# Shaping a nanobody interface against a BTB domain-containing protein

The starting design was a 122-residue nanobody that sat against a largely helical surface of its target, a BTB domain-containing protein, using all three complementarity-determining regions (CDRs) and part of its framework. Every structure and outcome described here was computed, with nothing measured in the laboratory.

Target sequence: MTGMTSPEKASSSKKKGERKCASKEEYRQLSGIMGVMNNLRKQGTLCDVSLVVQGKHFSAHRVVLAAASPFFSLMFTTRMMESMSHEVELRSAEPEIIELLIEFIYTARISVNSSNVQSLLDAANQYQIEPVKKMCVEFLKGQIDPTNCLGITALADCMD

Starting nanobody sequence: QVQLQESGGGLVQPGGSLRLSCAASGFTSGVTMMSWVRQAPGEGREWVSYIMMNGAFIYYARSVKGRFTIARDNVKNTLYLLMDSLKSDDTAVYYCARSTMDPRTFPRTEHWGQGTQVTVSS

A model of the two together, with the target as the first chain:
Amino acid sequence: MTGMTSPEKASSSKKKGERKCASKEEYRQLSGIMGVMNNLRKQGTLCDVSLVVQGKHFSAHRVVLAAASPFFSLMFTTRMMESMSHEVELRSAEPEIIELLIEFIYTARISVNSSNVQSLLDAANQYQIEPVKKMCVEFLKGQIDPTNCLGITALADCMD
Amino acid sequence: QVQLQESGGGLVQPGGSLRLSCAASGFTSGVTMMSWVRQAPGEGREWVSYIMMNGAFIYYARSVKGRFTIARDNVKNTLYLLMDSLKSDDTAVYYCARSTMDPRTFPRTEHWGQGTQVTVSS
Repeated sequence: MTGMTSPEKASSSKKKGERKCASKEEYRQLSGIMGVMNNLRKQGTLCDVSLVVQGKHFSAHRVVLAAASPFFSLMFTTRMMESMSHEVELRSAEPEIIELLIEFIYTARISVNSSNVQSLLDAANQYQIEPVKKMCVEFLKGQIDPTNCLGITALADCMD
Repeated sequence: QVQLQESGGGLVQPGGSLRLSCAASGFTSGVTMMSWVRQAPGEGREWVSYIMMNGAFIYYARSVKGRFTIARDNVKNTLYLLMDSLKSDDTAVYYCARSTMDPRTFPRTEHWGQGTQVTVSS
């Protein structure tokens, strides 16, 4: 019995592309915090940035935007942060699309449809919001796959 | 390797104009920002302007807004700073910097040029 101090684990590294589903308690904790943060955002409470898009203002929290996007992370962690204006003008995007992206960042919910998918993909690429980019690509794939509907893609969600 | 080379500095009269250039070389991945940072003798560094290289955002310090313009040429990998209505307070060494954020790891990296002198005096 010598020589074996522990049993062998599954070898092919299960790196497992397998995603772990959070426990009910973990999910409740995380989603509850984000729900409160979204309410604070809508009230303008504790917000430290206003995104300005074609004259429309969207209050938000820099830390939340930076956590969700490398674009905002780079912007808000620049050494000149203390001198940076409270307002940040975003170019090359429509206010309605930016609003959808901000809602997604706080809630993980977004409606992708044929009328907005291209604009949403363009903005998600520009502002580096990878999950929305993936959702838009999957929507477009569903439009060209004659044998498969979007329902199968949605079913593969957390159950992978 | 990332390399940055500034040019276009010089001596100019108050009210004059200069165009600074920063030639960038080297491959980067992820989100990229380029900046102009100046340092006057005996003073700390001041971020003058920066641009997100995808064009989505431009920043100007209050001291230069309306007088300076940052621009990029992504084909030539060159950053510009057009300086108008120059004042003696603008006298400084001007540095070009490139900052990069990798979406996978979020480590910020920065590279700096050697600087180009701008002197505004009558």

Residues are numbered sequentially along each chain, not by an antibody scheme. At the centre of the site lay target P70, F71 and L74, a nonpolar patch covered by binder V31 and M33 of CDR1, M52 of CDR2, and M101, P103, F106 and R108 of CDR3. Framework W47 rested against target T78, R79 and M80. CDR2 reached further, with F57 against target M75, M84 and V88, and with N54, A56 and Y59 hydrogen-bonded to the target backbone.

## The binding loops around target P70, L74 and R91

The first variant carried S99F, replacing a CDR3 serine that only grazed target L74. With S99F, the binder likely ranked alongside the running best, at this point the starting design. The phenylalanine also made only slight contact with L74, and binder R108 lost its hydrogen bond to target T77. The larger side chain apparently found little to grip in this setting, and the serine was retained.

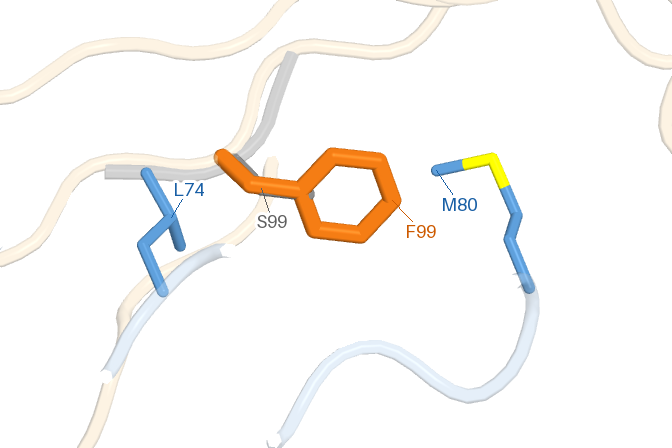
The S99F replacement is shown near target L74 and M80, with the old side chain in gray, the new one in orange and target residues in blue. Dashes in these pictures mark polar contacts in a single prediction; a bond that most other predictions lack is treated as absent in the text.

I58V+E110D shortened two binder side chains: I58 in CDR2, which brushed target R91, and E110 in CDR3, which had no lasting contact. Upon these replacements, the complex was predicted to form about as readily as before. Neither new residue engaged the target consistently, so these conservative changes probably lay too far toward the margin to matter. Neither was kept.

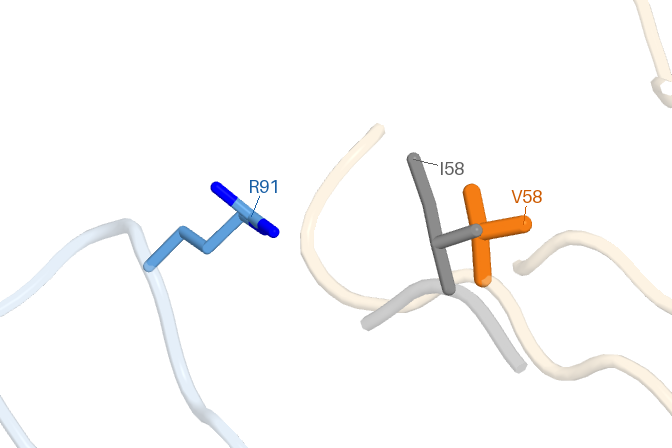
Binder I58V is shown with target R91.

P103I replaced a CDR3 proline that lay against target P70. After P103I, the binder likely bound as before. Isoleucine met the same residue, suggesting that another nonpolar side chain could serve here without the rigidity of the proline ring. The running best was unchanged.

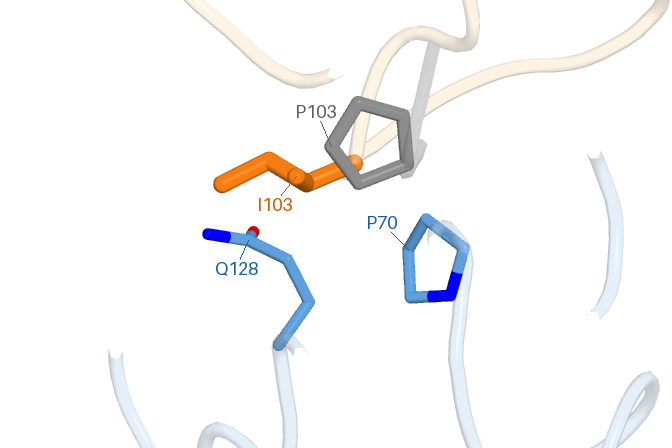
Binder P103I is shown with target P70 and Q128.

In CDR1, T32I replaced a threonine in glancing contact with target L74. It appeared to have no effect on predicted binding. The isoleucine remained at the fringe of L74, which may explain why its greater hydrophobicity brought no benefit, although binder M52 gained contact with target M75. The threonine stayed.

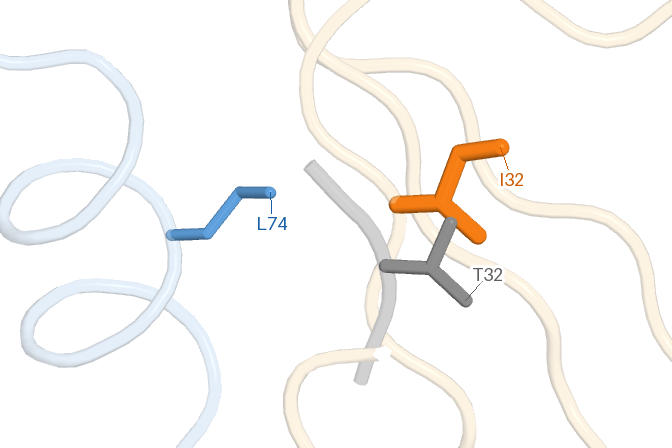
Binder T32I is shown beside target L74.

A56L enlarged a CDR2 alanine that touched target F71, Q126 and Y127 and shared a backbone hydrogen bond with target R91. Versus the running best, this variant was predicted to be an equally good binder. Leucine preserved those interactions and reached target S92, while binder N54 and I58 settled against target F71 and R91, respectively. There seemed to be room for the larger residue, but the added contacts brought no evident advantage, and it was not adopted.

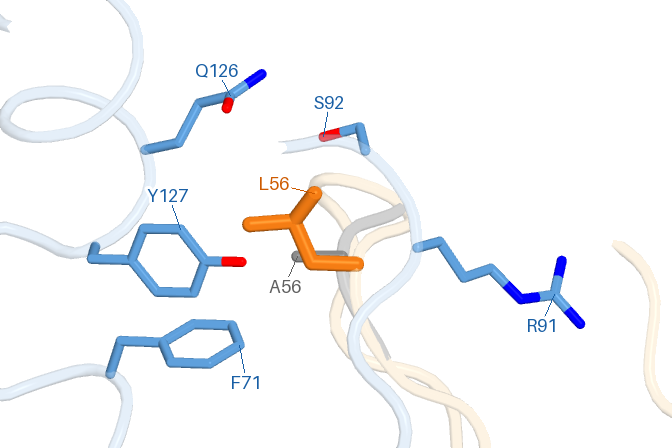
Binder A56L is shown among target F71, R91, S92, Q126 and Y127.

## CDR2 and the target segment from L74 to M84

Y50T replaced a CDR2 tyrosine that lightly touched target M75, T78 and M84. With Y50T, the binder was expected to rank above the running best, and this variant took its place. Threonine lay against target M80, as binder F57 now did too. Binder M52 gained contact with target M75 and binder I58 with target R91, although binder R108 lost its hydrogen bond to target T78. A plausible reading is that removing a bulky, poorly engaged ring let CDR2 fit the methionine-rich surface more closely.

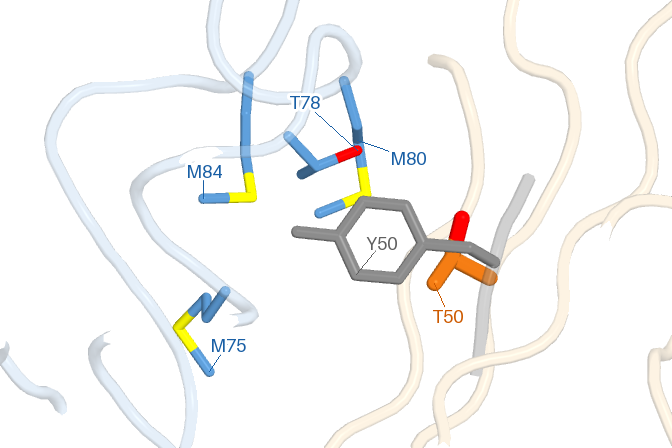
Binder Y50T is shown with target M75, T78, M80 and M84.

A56S+R108N altered two loops of the new running best. Binder A56 touched target F71 and Y127 and bonded to the R91 backbone, while binder R108 lay across target L74 and T78 and hydrogen-bonded to T77, including its backbone. Upon these replacements, the modelled complex formed less readily. Serine retained the alanine's contacts. Asparagine kept L74 and a bond to T77 but lost T78 and the T77 backbone. Its shorter reach may have been costly, as may a polar serine beside aromatic rings, but the two effects could not be separated. Both replacements were dropped.

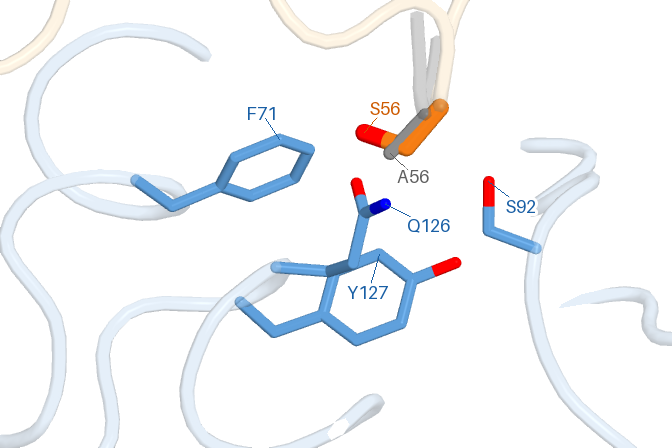
Binder A56S is shown with target F71, S92, Q126 and Y127.

T50Y+M53S restored tyrosine where binder T50 touched target M80, and replaced a CDR2 methionine that had no regular partner on the target. After T50Y+M53S, the binder was predicted to bind more loosely. Tyrosine leaned on target T78, and binder R108 gained hydrogen bonds to target L74 and T78. However, binder F57 lost target M80 and M84, and binder Y59 also lost M80. Given the earlier result for Y50T alone, the returning ring was the likely cause, although a contribution from M53S could not be excluded. T50 and M53 remained.

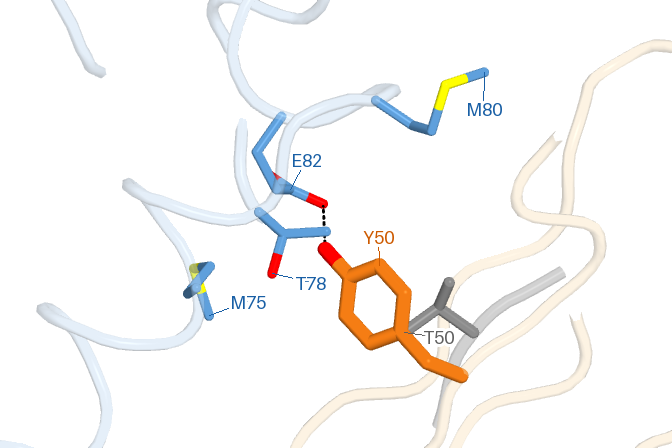
Binder T50Y is shown with target M75, T78, M80 and E82.

## CDR3 and CDR1 along target A66 to L74

F106R replaced a CDR3 phenylalanine that had touched target P70 at the start but had no persistent contact in the running best. It appeared to improve predicted binding and was carried forward with Y50T. Arginine lay against P70 and hydrogen-bonded to the backbone of target A66 and A67. Its advantage probably came from pairing a long hydrocarbon stem, suited to the proline, with a guanidinium group that can donate hydrogen bonds to carbonyl oxygens, as phenylalanine's ring cannot.

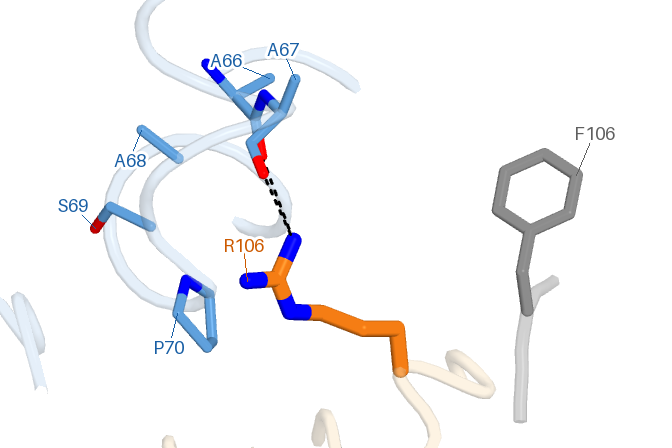
Binder F106R is shown with target A66 through P70, the old binder being superimposed on the new pose.

P103I was then tried in this background, where the binder's proline still met target P70. Versus the running best, the P103I variant was probably an equally good binder in the predictions. This time isoleucine contacted target Q128 instead of P70, apparently an even exchange, and the proline was kept.

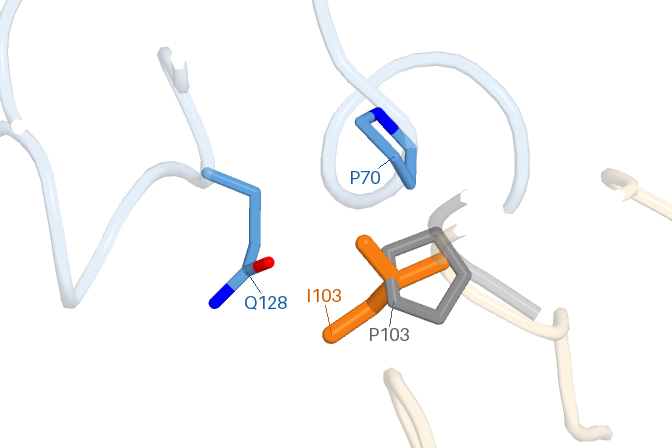
Target P70 and Q128 are drawn around the binder's P103I replacement.

T32I was also repeated, with the CDR1 threonine still skimming target L74. With T32I, the binder was expected to rank alongside the running best. Isoleucine engaged L74 no more than threonine had, again suggesting that little of its nonpolar surface reached the target. The running best stood.

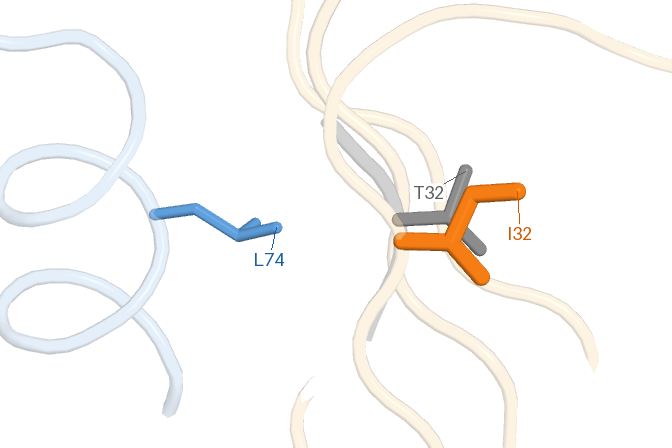
Target L74 is drawn beside the binder's T32I replacement.

## The nonpolar surface around target F71, L74 and M75

M52I replaced the CDR2 methionine that rested on target F71 and L74. Upon M52I, the complex was predicted to form far less readily, and the variant was discarded. It could not be placed reliably on the target, so no new contacts were available to explain the result. Both residues are hydrophobic, but isoleucine branches next to the backbone and may have been unable to fit where flexible, unbranched methionine did.

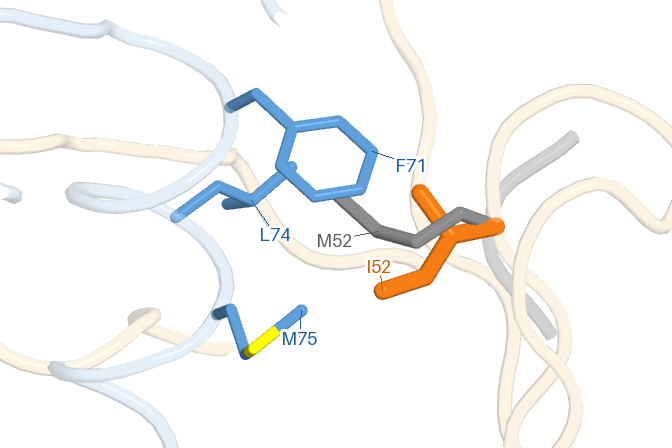
Binder M52I is shown with target F71, L74 and M75, the variant being superimposed on the earlier design's pose.

F57V replaced the CDR2 ring that spanned target M75, M80, M84 and V88. After F57V, the binder was expected to bind much more loosely. Valine kept M75 and V88 and touched target F71, but reached neither M80 nor M84. Binder M33, W47 and T50 all gained contact with target M81, while W47 lost target R79, T50 lost target M80, and binder N54 lost its bond to the target Q126 backbone. These scattered changes suggested that the ring helped seat the whole interface. F57 was retained.

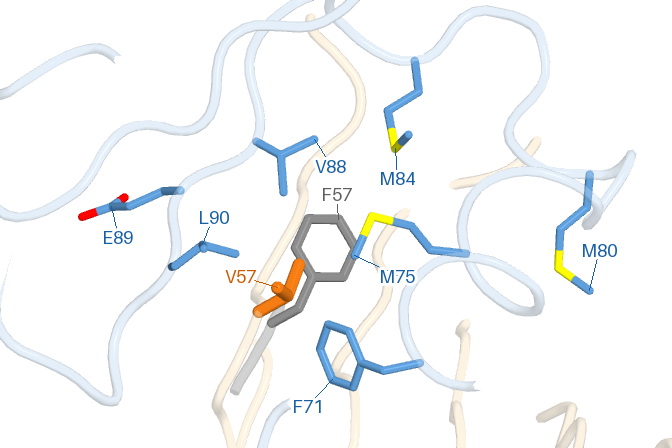
Binder F57V is shown with target F71, M75, M80, M84 and V88 through L90.

M33Q replaced the CDR1 methionine lying against target L74 and T78. It appeared to impair predicted binding severely and was not kept. The variant's position on the target was too uncertain for contacts to be assigned. Glutamine resembles methionine in length, so one likely reason was the cost of burying a polar amide against leucine without suitable hydrogen-bond partners.

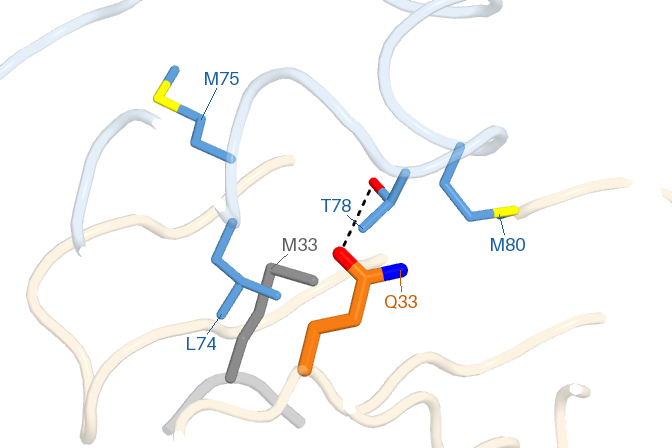
Binder M33Q is shown with target L74, M75, T78 and M80, the variant being overlaid on the earlier design's pose.

T32I+S99F combined replacements in CDR1 and CDR3, at positions that each made only marginal contact with target L74. Versus the running best, this variant was predicted to be the stronger binder, and both replacements were adopted. Binder I32 still only grazed L74, but F99 now lay against target L74 and T78, and binder W47 gained contact with T78. Added aromatic packing offered a plausible explanation. Yet T32I alone had been neutral in this background, and S99F alone had been neutral in the starting design. The gain might therefore have required the pair, or F99 might have benefited from the intervening replacements.

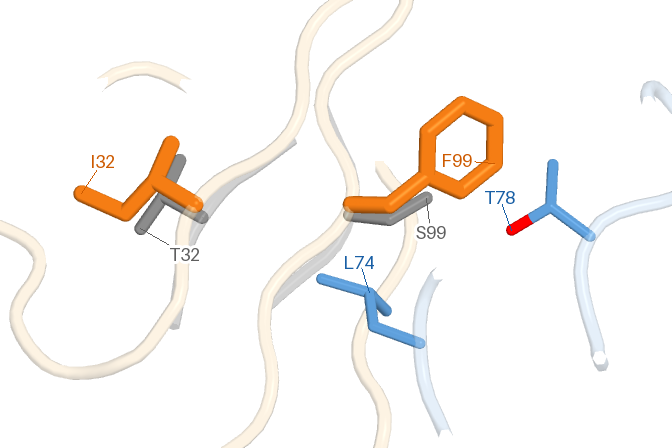
Binder T32I+S99F is shown with target L74 and T78.

## The interface as a whole

The best design overall carried T32I+Y50T+S99F+F106R. It was predicted to rank far above the starting design, and its interface was modelled with confidence.

Final nanobody sequence: QVQLQESGGGLVQPGGSLRLSCAASGFTSGVIMMSWVRQAPGEGREWVSTIMMNGAFIYYARSVKGRFTIARDNVKNTLYLLMDSLKSDDTAVYYCARFTMDPRTRPRTEHWGQGTQVTVSS

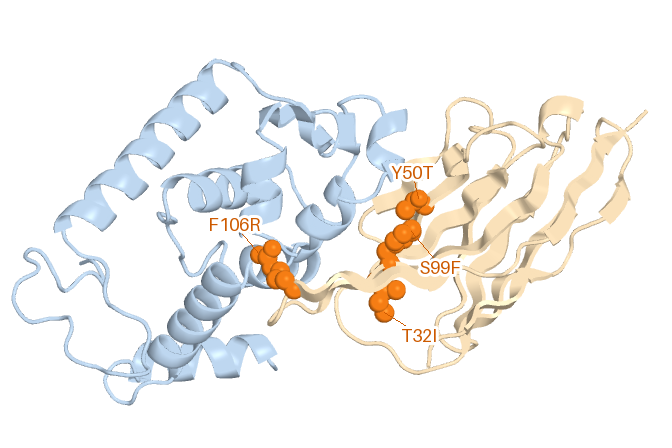
The whole final complex is shown with the target in pale blue, the binder in pale orange and the side chains that differ from the start as orange spheres.

The predictions favored a binder that covered the target's nonpolar surface with hydrophobic side chains of suitable shape. The most sensitive binder positions were M33 against target L74 and T78, M52 against target F71 and M75, and F57 across target M75, M80, M84 and V88. Around them, the predictions preferred a small threonine at binder position 50 beside target M80, an arginine at 106 reaching the backbone of target A66 and A67, and, in the company of I32, an aromatic ring at 99 over target L74 and T78. Binder V31, W47 and M101 supplied further packing, while N54, A56, Y59 and R108 supplied hydrogen bonds.

The binder changes to avoid, by the same predictions, were a polar amide at 33, branched isoleucine at 52, small valine at 57, bulky tyrosine at 50, and the A56S+R108N pair. Leucine at 56, isoleucine at 103 and conservative shortening at 58 and 110 were tolerated without benefit. Added hydrophobicity alone was thus not enough: the favored side chains matched the shape of the nonpolar surface or reached hydrogen-bond partners at its edge.